User: A tyrosine sits on a helix, among loops, at the site I want a nanobody to recognize. The target is a yippee-like protein from green plants.

Target sequence: MGRLFIEYLEGRVYCCAGCHQHIAPHSKLISRQFHSKAGRAYLFGDVVNVALGPEEERLMTTGAHVVRDVTCSRCLKALGWRYERAHEPSQRYKEGKTILERVNVVVVHTAASDGARPPRSGYAIGGDDDSSDDECPV

Starting nanobody: QVQLQESGGGLVQAGGSLRLSCAASGSVIGKGELTWYRQAPGKQREWVATMVTRRLKYYASSVEGRFTLSRDNAKNTVYLQMNSLKPEDTAVYYCNLNYAMKAYWGQGTQVTVSS

Predicted structure:
Amino acid sequence: MGRLFIEYLEGRVYCCAGCHQHIAPHSKLISRQFHSKAGRAYLFGDVVNVALGPEEERLMTTGAHVVRDVTCSRCLKALGWRYERAHEPSQRYKEGKTILERVNVVVVHTAASDGARPPRSGYAIGGDDDSSDDECPV
Amino acid sequence: QVQLQESGGGLVQAGGSLRLSCAASGSVIGKGELTWYRQAPGKQREWVATMVTRRLKYYASSVEGRFTLSRDNAKNTVYLQMNSLKPEDTAVYYCNLNYAMKAYWGQGTQVTVSS
């Protein structure tokens, strides 16, 4: 009764680098073009299998934000943070979204949970839209 | 150091259109988050629109549907197409680039919309 439910994700999945727990599907990736002090960061619309820390005010290059640290629910590895509030109007697009730092995740392909294999699209081979040098500060 | 220069402002009748340009020194427009702000005399600076990536763009509710962001990487320039202009759009328009942990500002361009 007190055990957390673990979600399985299908297809291209971002996983905890420490324990490979599923954290986010590629379909929820908004941008790979963010930067933090730890390097490249990914902005996701939603994540799963995580624990949220308390709300904390954090001053960033783009202004003051209220965030909650995001950790893997299984192994407790720090993964990033969720934006709760952005004080600057230009930054409010981040509210409710999650940064996962690239160093804390790995990308894997998973089979469907019921044994059905999702079809692989050949359309994305060599055609990555994030090949630009965009660098968005967190 | 990045330098930003706005251009394209001017006097226009209500209902008209203008296109503002923000040109950067160096090839950095595609490497950061570009925001347009505006400031009318005696008022606080107001957020207008933000380009996070070429495909990820956000607008203040007061301008959504009338203003459109676009980018030309070869010219190192972001554009703000302003249609259906209203007198309340009268302001100095500034571009801002957040890039490499720093904020850069242009000097602004005046837009005046007469009724």

How do the two meet?

Expert: Every structure here is a model, and each effect on binding comes from calculation, not measurement. Numbering is sequential along each chain, not by an antibody scheme.

That tyrosine is the target's Tyr93. The binder's Val52 and Tyr58, in CDR2, rest against it, while Glu33 in CDR1 hydrogen-bonds to it and to nearby Gln91. Framework Trp47 lies on the target's Pro89 and Ser90, and all three CDRs reach its acidic C-terminal tail. Each design is compared with its parent, the best so far.

User: What do G30K and E33R do in CDR1?

Expert: The pair is predicted to be damaging. In the parent, Gly30 grazes the target's Asp133, and Glu33 bonds to Gln91 and Tyr93. The new design has no reliable pose. Arginine reverses the charge and cannot accept hydrogen bonds as glutamate does, a plausible cost, though lysine may contribute.

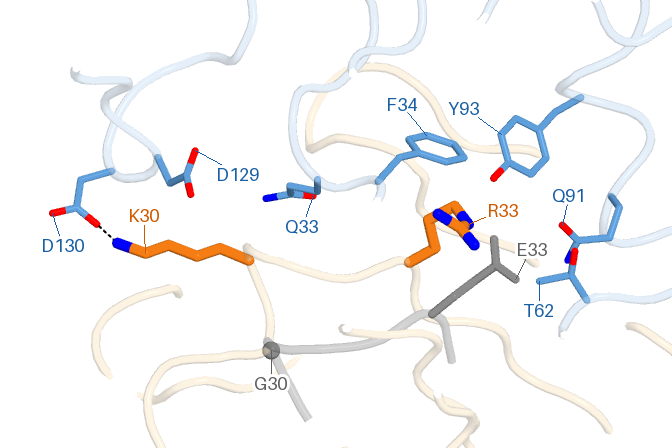
E33R and G30K near the target's Gln91, Tyr93 and Asp129, with old side chains gray, new ones orange and target residues blue. These views use one predicted model apiece and draw its polar contacts as dashes; the text follows the consensus of the predictions, so the two can differ.

User: And G30K with T50S, in CDR2?

Expert: The predicted effect is negative, and the binder's placement is uncertain. The parent's Gly30 and Thr50 only brush the target's Asp133 and Ser90. Both designs containing Lys30 fare poorly, so the loop may need glycine's flexibility, but neither isolates that substitution.

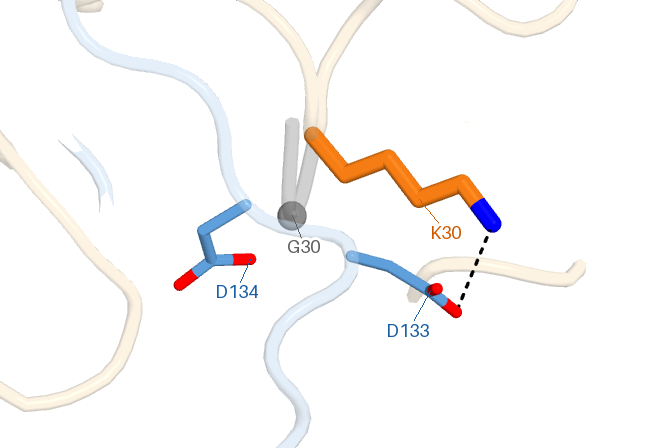
G30K beside the target's Asp133 and Asp134.

User: How about I29R in CDR1 with A100G in CDR3?

Expert: This design is predicted to be advantageous and becomes the parent. Position 29 has no stable target contact before or after, and position 100 trades a faint touch on the target's Glu135 for one on His35. Those contacts explain little. Added positive charge near an acidic tail, or a more flexible CDR3, might help.

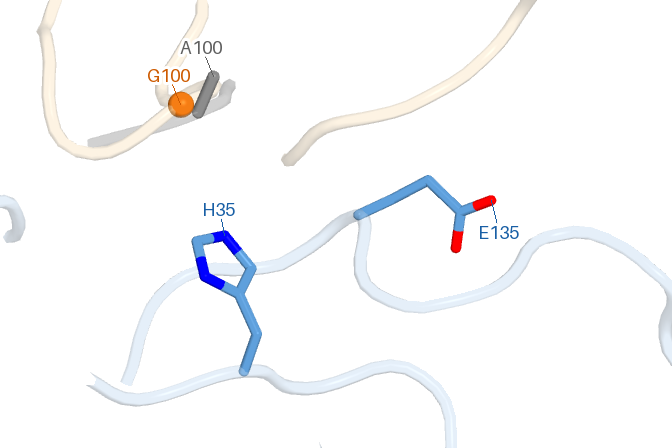
A100G with the target's His35 and Glu135.

User: What happens with Y99S alone, in CDR3?

Expert: It is predicted to be damaging. Tyr99 lightly touches the target's Glu135, whereas serine makes no lasting contact. The binder shifts: framework Arg71 gains a salt bridge to the target's Asp134, but Lys31 leaves Glu135 and Asn98 leaves Pro137. The ring may steady the tail more than its light contact suggests.

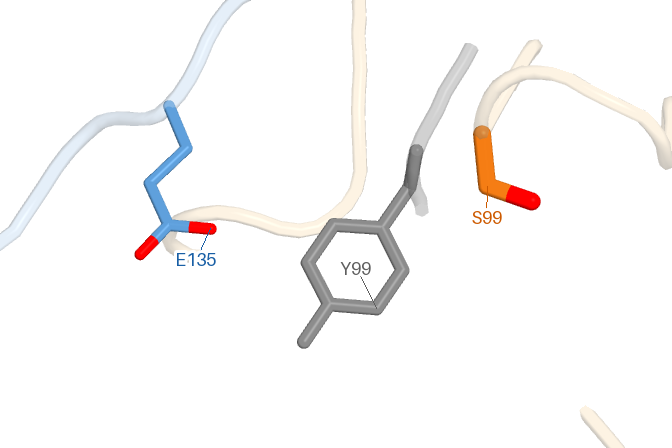
Y99S next to the target's Glu135.

User: Suppose G32L in CDR1 is combined with Y58F.

Expert: The predicted effect is strongly negative, with no dependable pose. The parent's Gly32 skims the target's Glu135 and Cys136, and Tyr58 lies against Tyr93. Phenylalanine keeps the ring, so crowding by leucine is the more natural suspect, although the lost hydroxyl could matter.

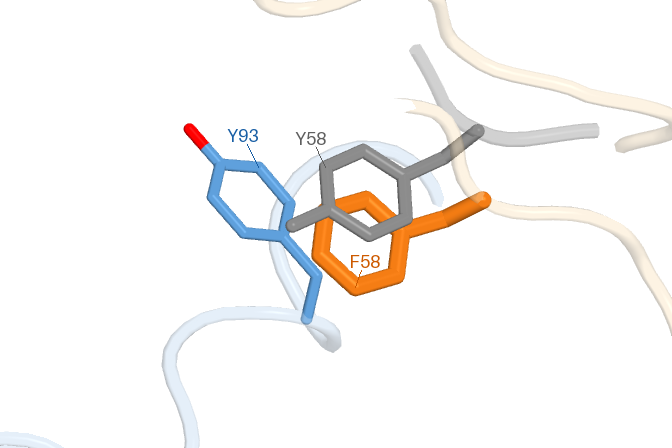
Y58F beside the target's Tyr93.

User: What about K31N in CDR1 together with T50G?

Expert: They are predicted to be severely damaging. In the parent, Lys31 leans on the target's Glu135 and Thr50 just reaches Ser90; the new complex is too uncertain to read. Asparagine is shorter and uncharged, and glycine may loosen the strand leading into CDR2. Either could be responsible.

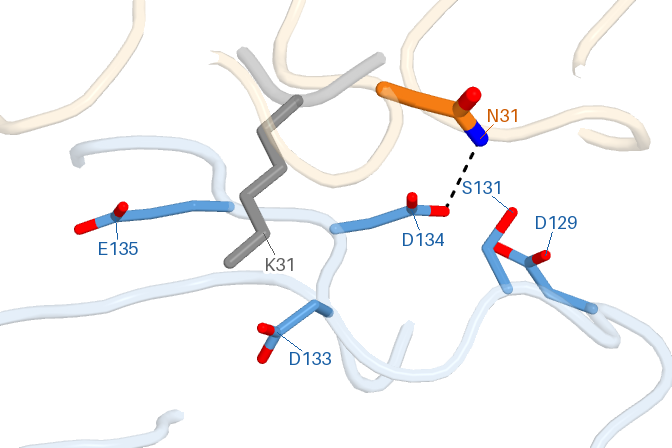
K31N among the target's Asp133, Asp134 and Glu135.

User: And T53H in CDR2 with Y99N?

Expert: Here the predicted effect is sharply negative. The parent's Thr53 grazes the target's Ser31 and Gln33, and Tyr99 grazes Glu135. No trustworthy arrangement emerges afterward. Losing the tyrosine ring echoes Y99S, while histidine may be too bulky for position 53.

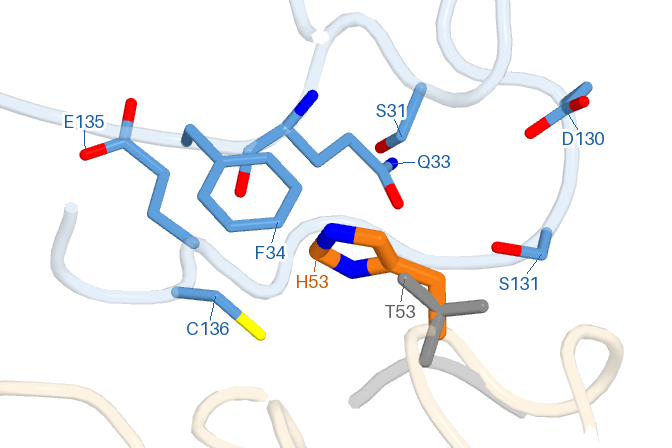
T53H near the target's Ser31, Gln33 and Glu135.

User: What does E33D do by itself?

Expert: On this parent it is predicted to be damaging. Glu33 hydrogen-bonds to the target's Gln91 and Tyr93, and the aspartate design has no convincing pose. The charge is unchanged, so one methylene less of reach may be the difficulty in this setting.

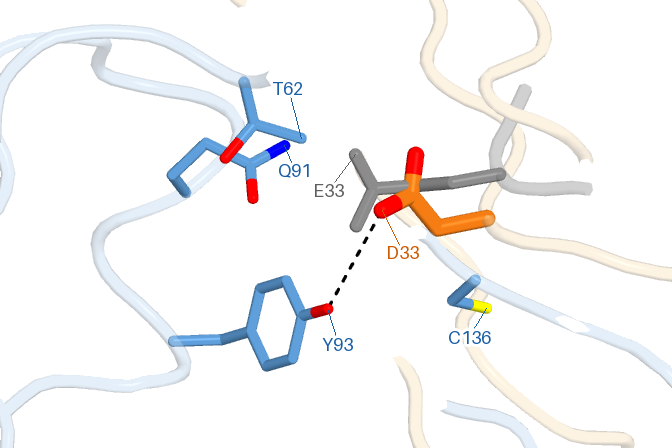
E33D with the target's Gln91, Tyr93 and Cys136.

User: How do K31L and R55K, in CDR1 and CDR2, fare?

Expert: They are predicted to be highly advantageous, and both pass into the new parent. Where Lys31 rested on the target's Glu135, Leu31 uses its backbone to hydrogen-bond to Asp134 and to the backbone of Glu135. Lys55 lies against the target's Asp129, whereas Arg55 had no stable partner in the parent. The binder's Thr53 also settles on Asp134, and Arg71 forms a salt bridge with it.

Main-chain bonds can hold a flexible tail in register, which may explain the gain, but the credit belongs to the pair.

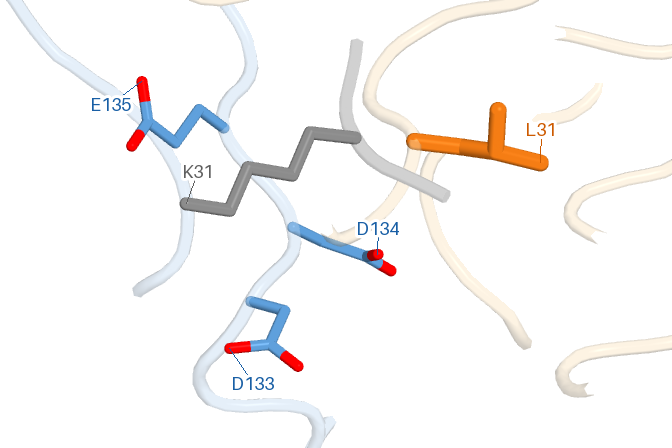
K31L alongside the target's Asp133, Asp134 and Glu135.

User: What if CDR2 takes both L56M and Y58M?

Expert: The predicted effect is negative. Met56 keeps leucine's contact with the target's Ile30 and adds Tyr93, and Met58 still meets Tyr93 as the tyrosine did. With the partners retained, the cost may lie in replacing a branched side chain and a rigid ring with more mobile ones.

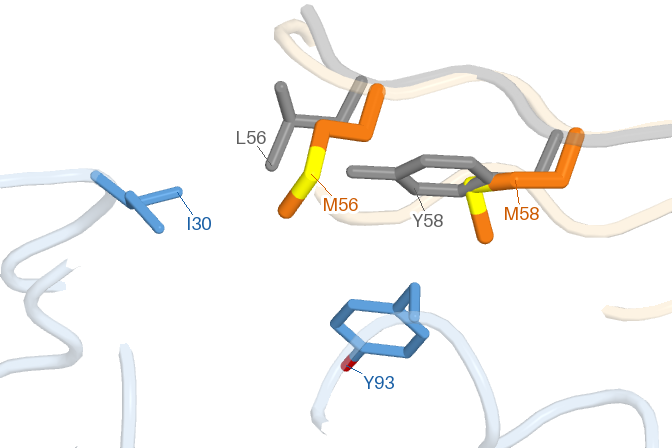
L56M and Y58M with the target's Ile30 and Tyr93.

User: And G32H with V52M?

Expert: That combination is predicted to be very damaging, and its binding geometry is unresolved. The parent's Gly32 sits lightly against the target's Glu135 and Cys136, while Val52 nestles against Phe34 and Tyr93. Both substitutions add bulk, so crowding is a reasonable guess, as with G32L.

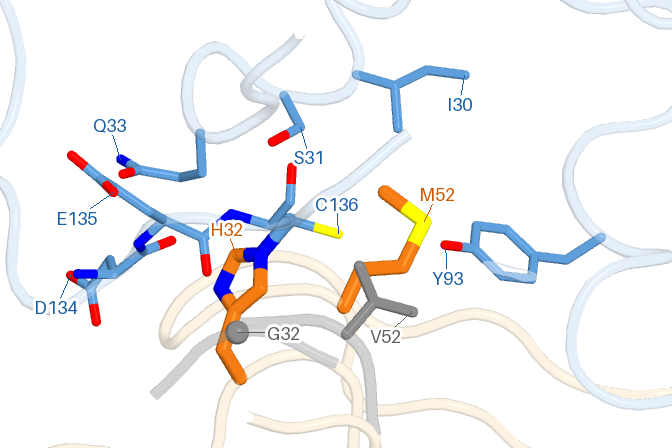
V52M and G32H near the target's Tyr93, Glu135 and Cys136.

User: What does E33D do on the current parent?

Expert: This time it is predicted to be advantageous, and it is carried forward. Glu33 bonds to the target's Gln91 and Tyr93 and also presses against Tyr93. Asp33 keeps the Gln91 bond, gives up Tyr93 and lies against Cys136 in the tail.

The only differences from the earlier E33D design are K31L and R55K. Perhaps the shorter acid fits once CDR1 holds the tail by its backbone. A substitution's value can depend on the rest of the binder.

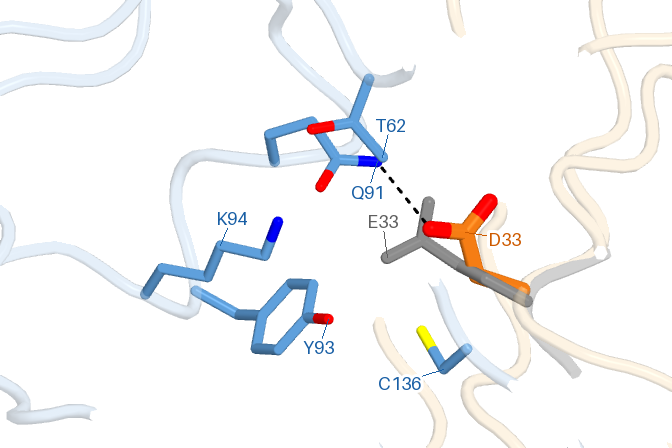
E33D amid the target's Gln91, Tyr93 and Cys136.

User: How about G30A with A103Y, in CDR3?

Expert: A large negative effect is predicted, without a credible pose. In the parent, Gly30 brushes the target's Asp133 and Asp134, and Ala103 brushes Thr61. Either spot may lack room. Every design replacing Gly30 has suffered, though each carries a second substitution.

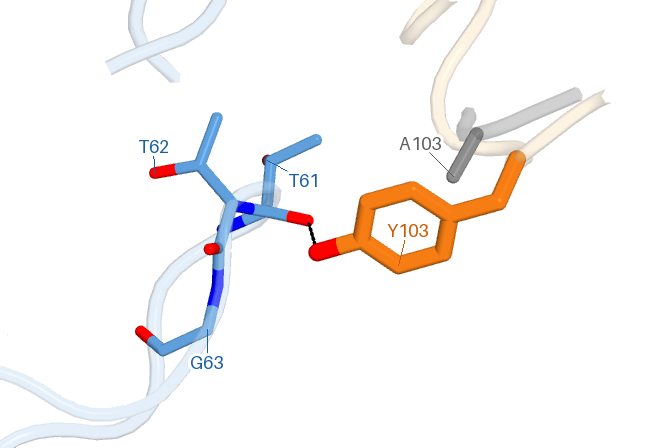
A103Y by the target's Thr61, Thr62 and Gly63.

User: What comes of D33N alone?

Expert: It is predicted to be strongly damaging. Asparagine keeps the hydrogen bond to the target's Gln91 but loses Cys136. Elsewhere, the binder's Leu31 loses its backbone bond to Glu135, Thr35 comes off Ser90, and Arg29 moves from Asp133 to Glu135. The two side chains are nearly the same size, so the carboxylate's charge or bonding pattern probably helps keep CDR1 aligned.

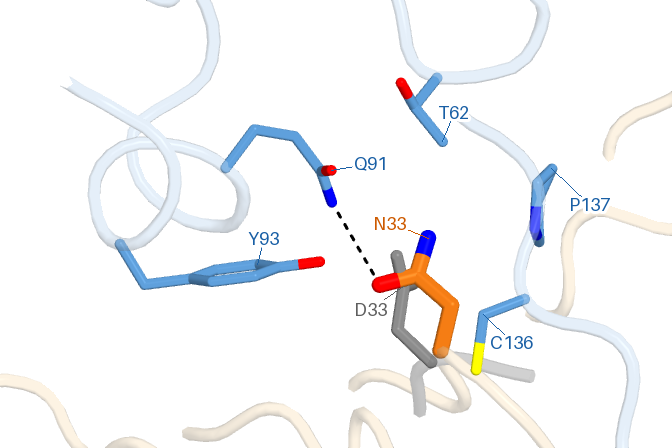
D33N with the target's Gln91, Tyr93 and Cys136.

User: And R54L with L56E, both in CDR2?

Expert: The predicted effect is heavily negative, and the binder cannot be placed with confidence. The parent's Arg54 just reaches the target's Asp134, and Leu56 covers Ile30. The pair removes a positive charge near the acidic tail and puts an acid where a hydrophobic contact was; both are plausible costs.

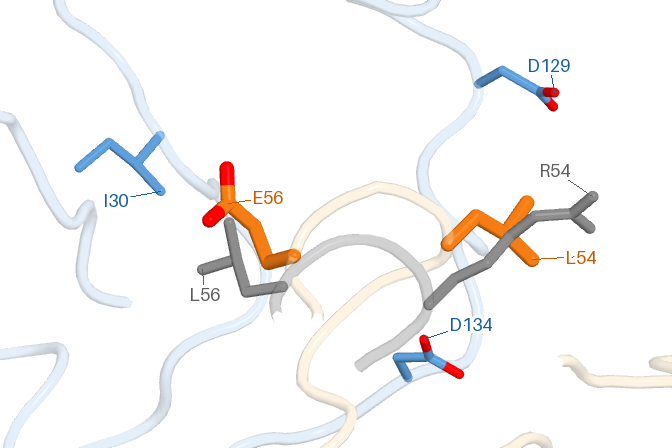
R54L and L56E near the target's Ile30, Asp129 and Asp134.

User: What about T53I and Y99H?

Expert: Together they are predicted to be very damaging. Ile53 keeps threonine's contacts with the target's Gln33 and Asp134 and adds Cys136. His99 stays on Glu135 and gains a hydrogen bond to the backbone of Asp133, and the binder's Leu56 picks up Tyr93. However, CDR3 loses Asn98's contact with the target's Thr62 and Met101's backbone hydrogen bond with Thr61. That lost hold seems to outweigh the additions.

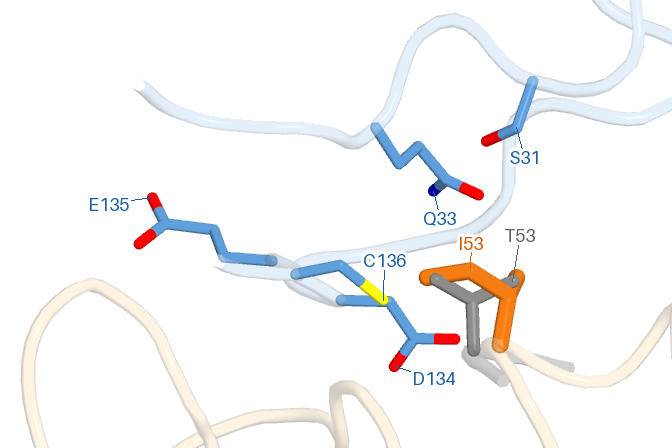
T53I beside the target's Gln33, Asp134 and Cys136.

User: And Y58I with Y99P?

Expert: The predicted effect is markedly negative. Ile58 still meets the target's Tyr93, but Pro99 loses the tyrosine's contact with Glu135. The binder's Arg29 also leaves Asp133, Thr35 leaves Ser90, and Leu31 loses its backbone bond to Glu135. Proline may distort CDR3 and unsettle the tail, although removing the ring at 58 could contribute.

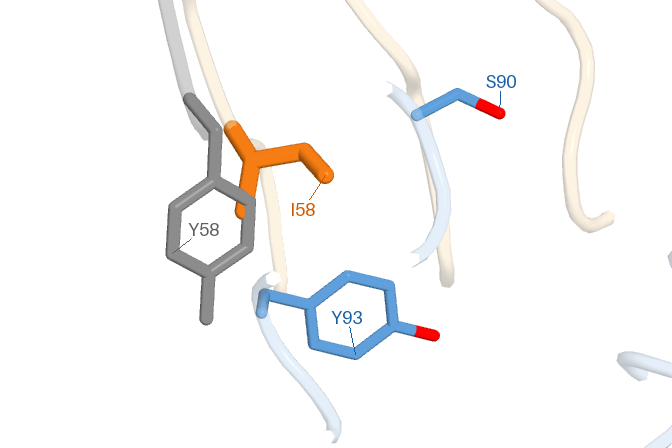
Y58I with the target's Ser90 and Tyr93.

User: What does N98D do in CDR3?

Expert: This single substitution is predicted to be severely damaging. Asn98 rests against the target's Thr62 and Pro137, while the aspartate design has no well-defined pose. Size hardly changes, so the likely problem is a new negative charge near the acidic tail, or the loss of the amide's hydrogen-bond donor.

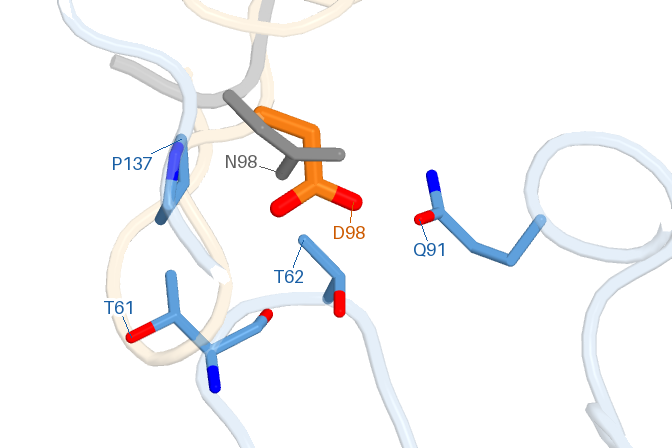
N98D laid onto the parent's pose, near the target's Thr61, Thr62 and Pro137.

User: Which design comes out best overall?

Expert: The one carrying I29R, K31L, E33D, R55K and A100G. It is predicted to be highly advantageous relative to the start, and its modelled interface is confident.

Its sequence: QVQLQESGGGLVQAGGSLRLSCAASGSVRGLGDLTWYRQAPGKQREWVATMVTRKLKYYASSVEGRFTLSRDNAKNTVYLQMNSLKPEDTAVYYCNLNYGMKAYWGQGTQVTVSS

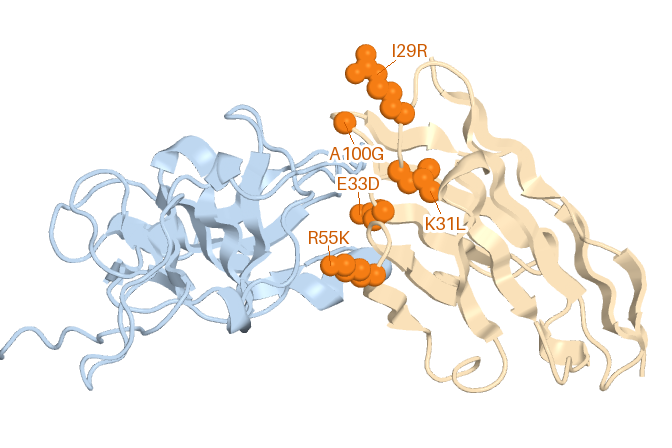
The whole final complex, with the target pale blue, the binder pale orange and the side chains that differ from the start as orange spheres.

User: So what does this target want from a binder?

Expert: The predictions favor gripping the helix and the acidic tail together. On the helix, the binder's Trp47 covers Pro89 and Ser90, while compact Val52 and aromatic Tyr58 meet Tyr93. Nearby, hydrophobic Leu56 covers the target's Ile30, and small, polar Thr53 meets Gln33 and Asp134. Position 33 favors an acid bonding to Gln91, with aspartate preferred only once Leu31 and Lys55 are present.

Along the tail, the favored design has Leu31's backbone bonded to the target's Asp134 and Glu135, Arg29 and Arg71 against Asp133 and Asp134, and Tyr99 on Glu135. Neutral Asn98 and Met101 hold CDR3 against the target's Thr61 and Thr62.

The clearest things to avoid are an acid at 98, asparagine at 33 and serine in place of Tyr99. On the weaker evidence of paired substitutions, the predictions also favor keeping the glycines at 30 and 32, avoiding extra bulk at 52 and 53, and keeping charge away from 56.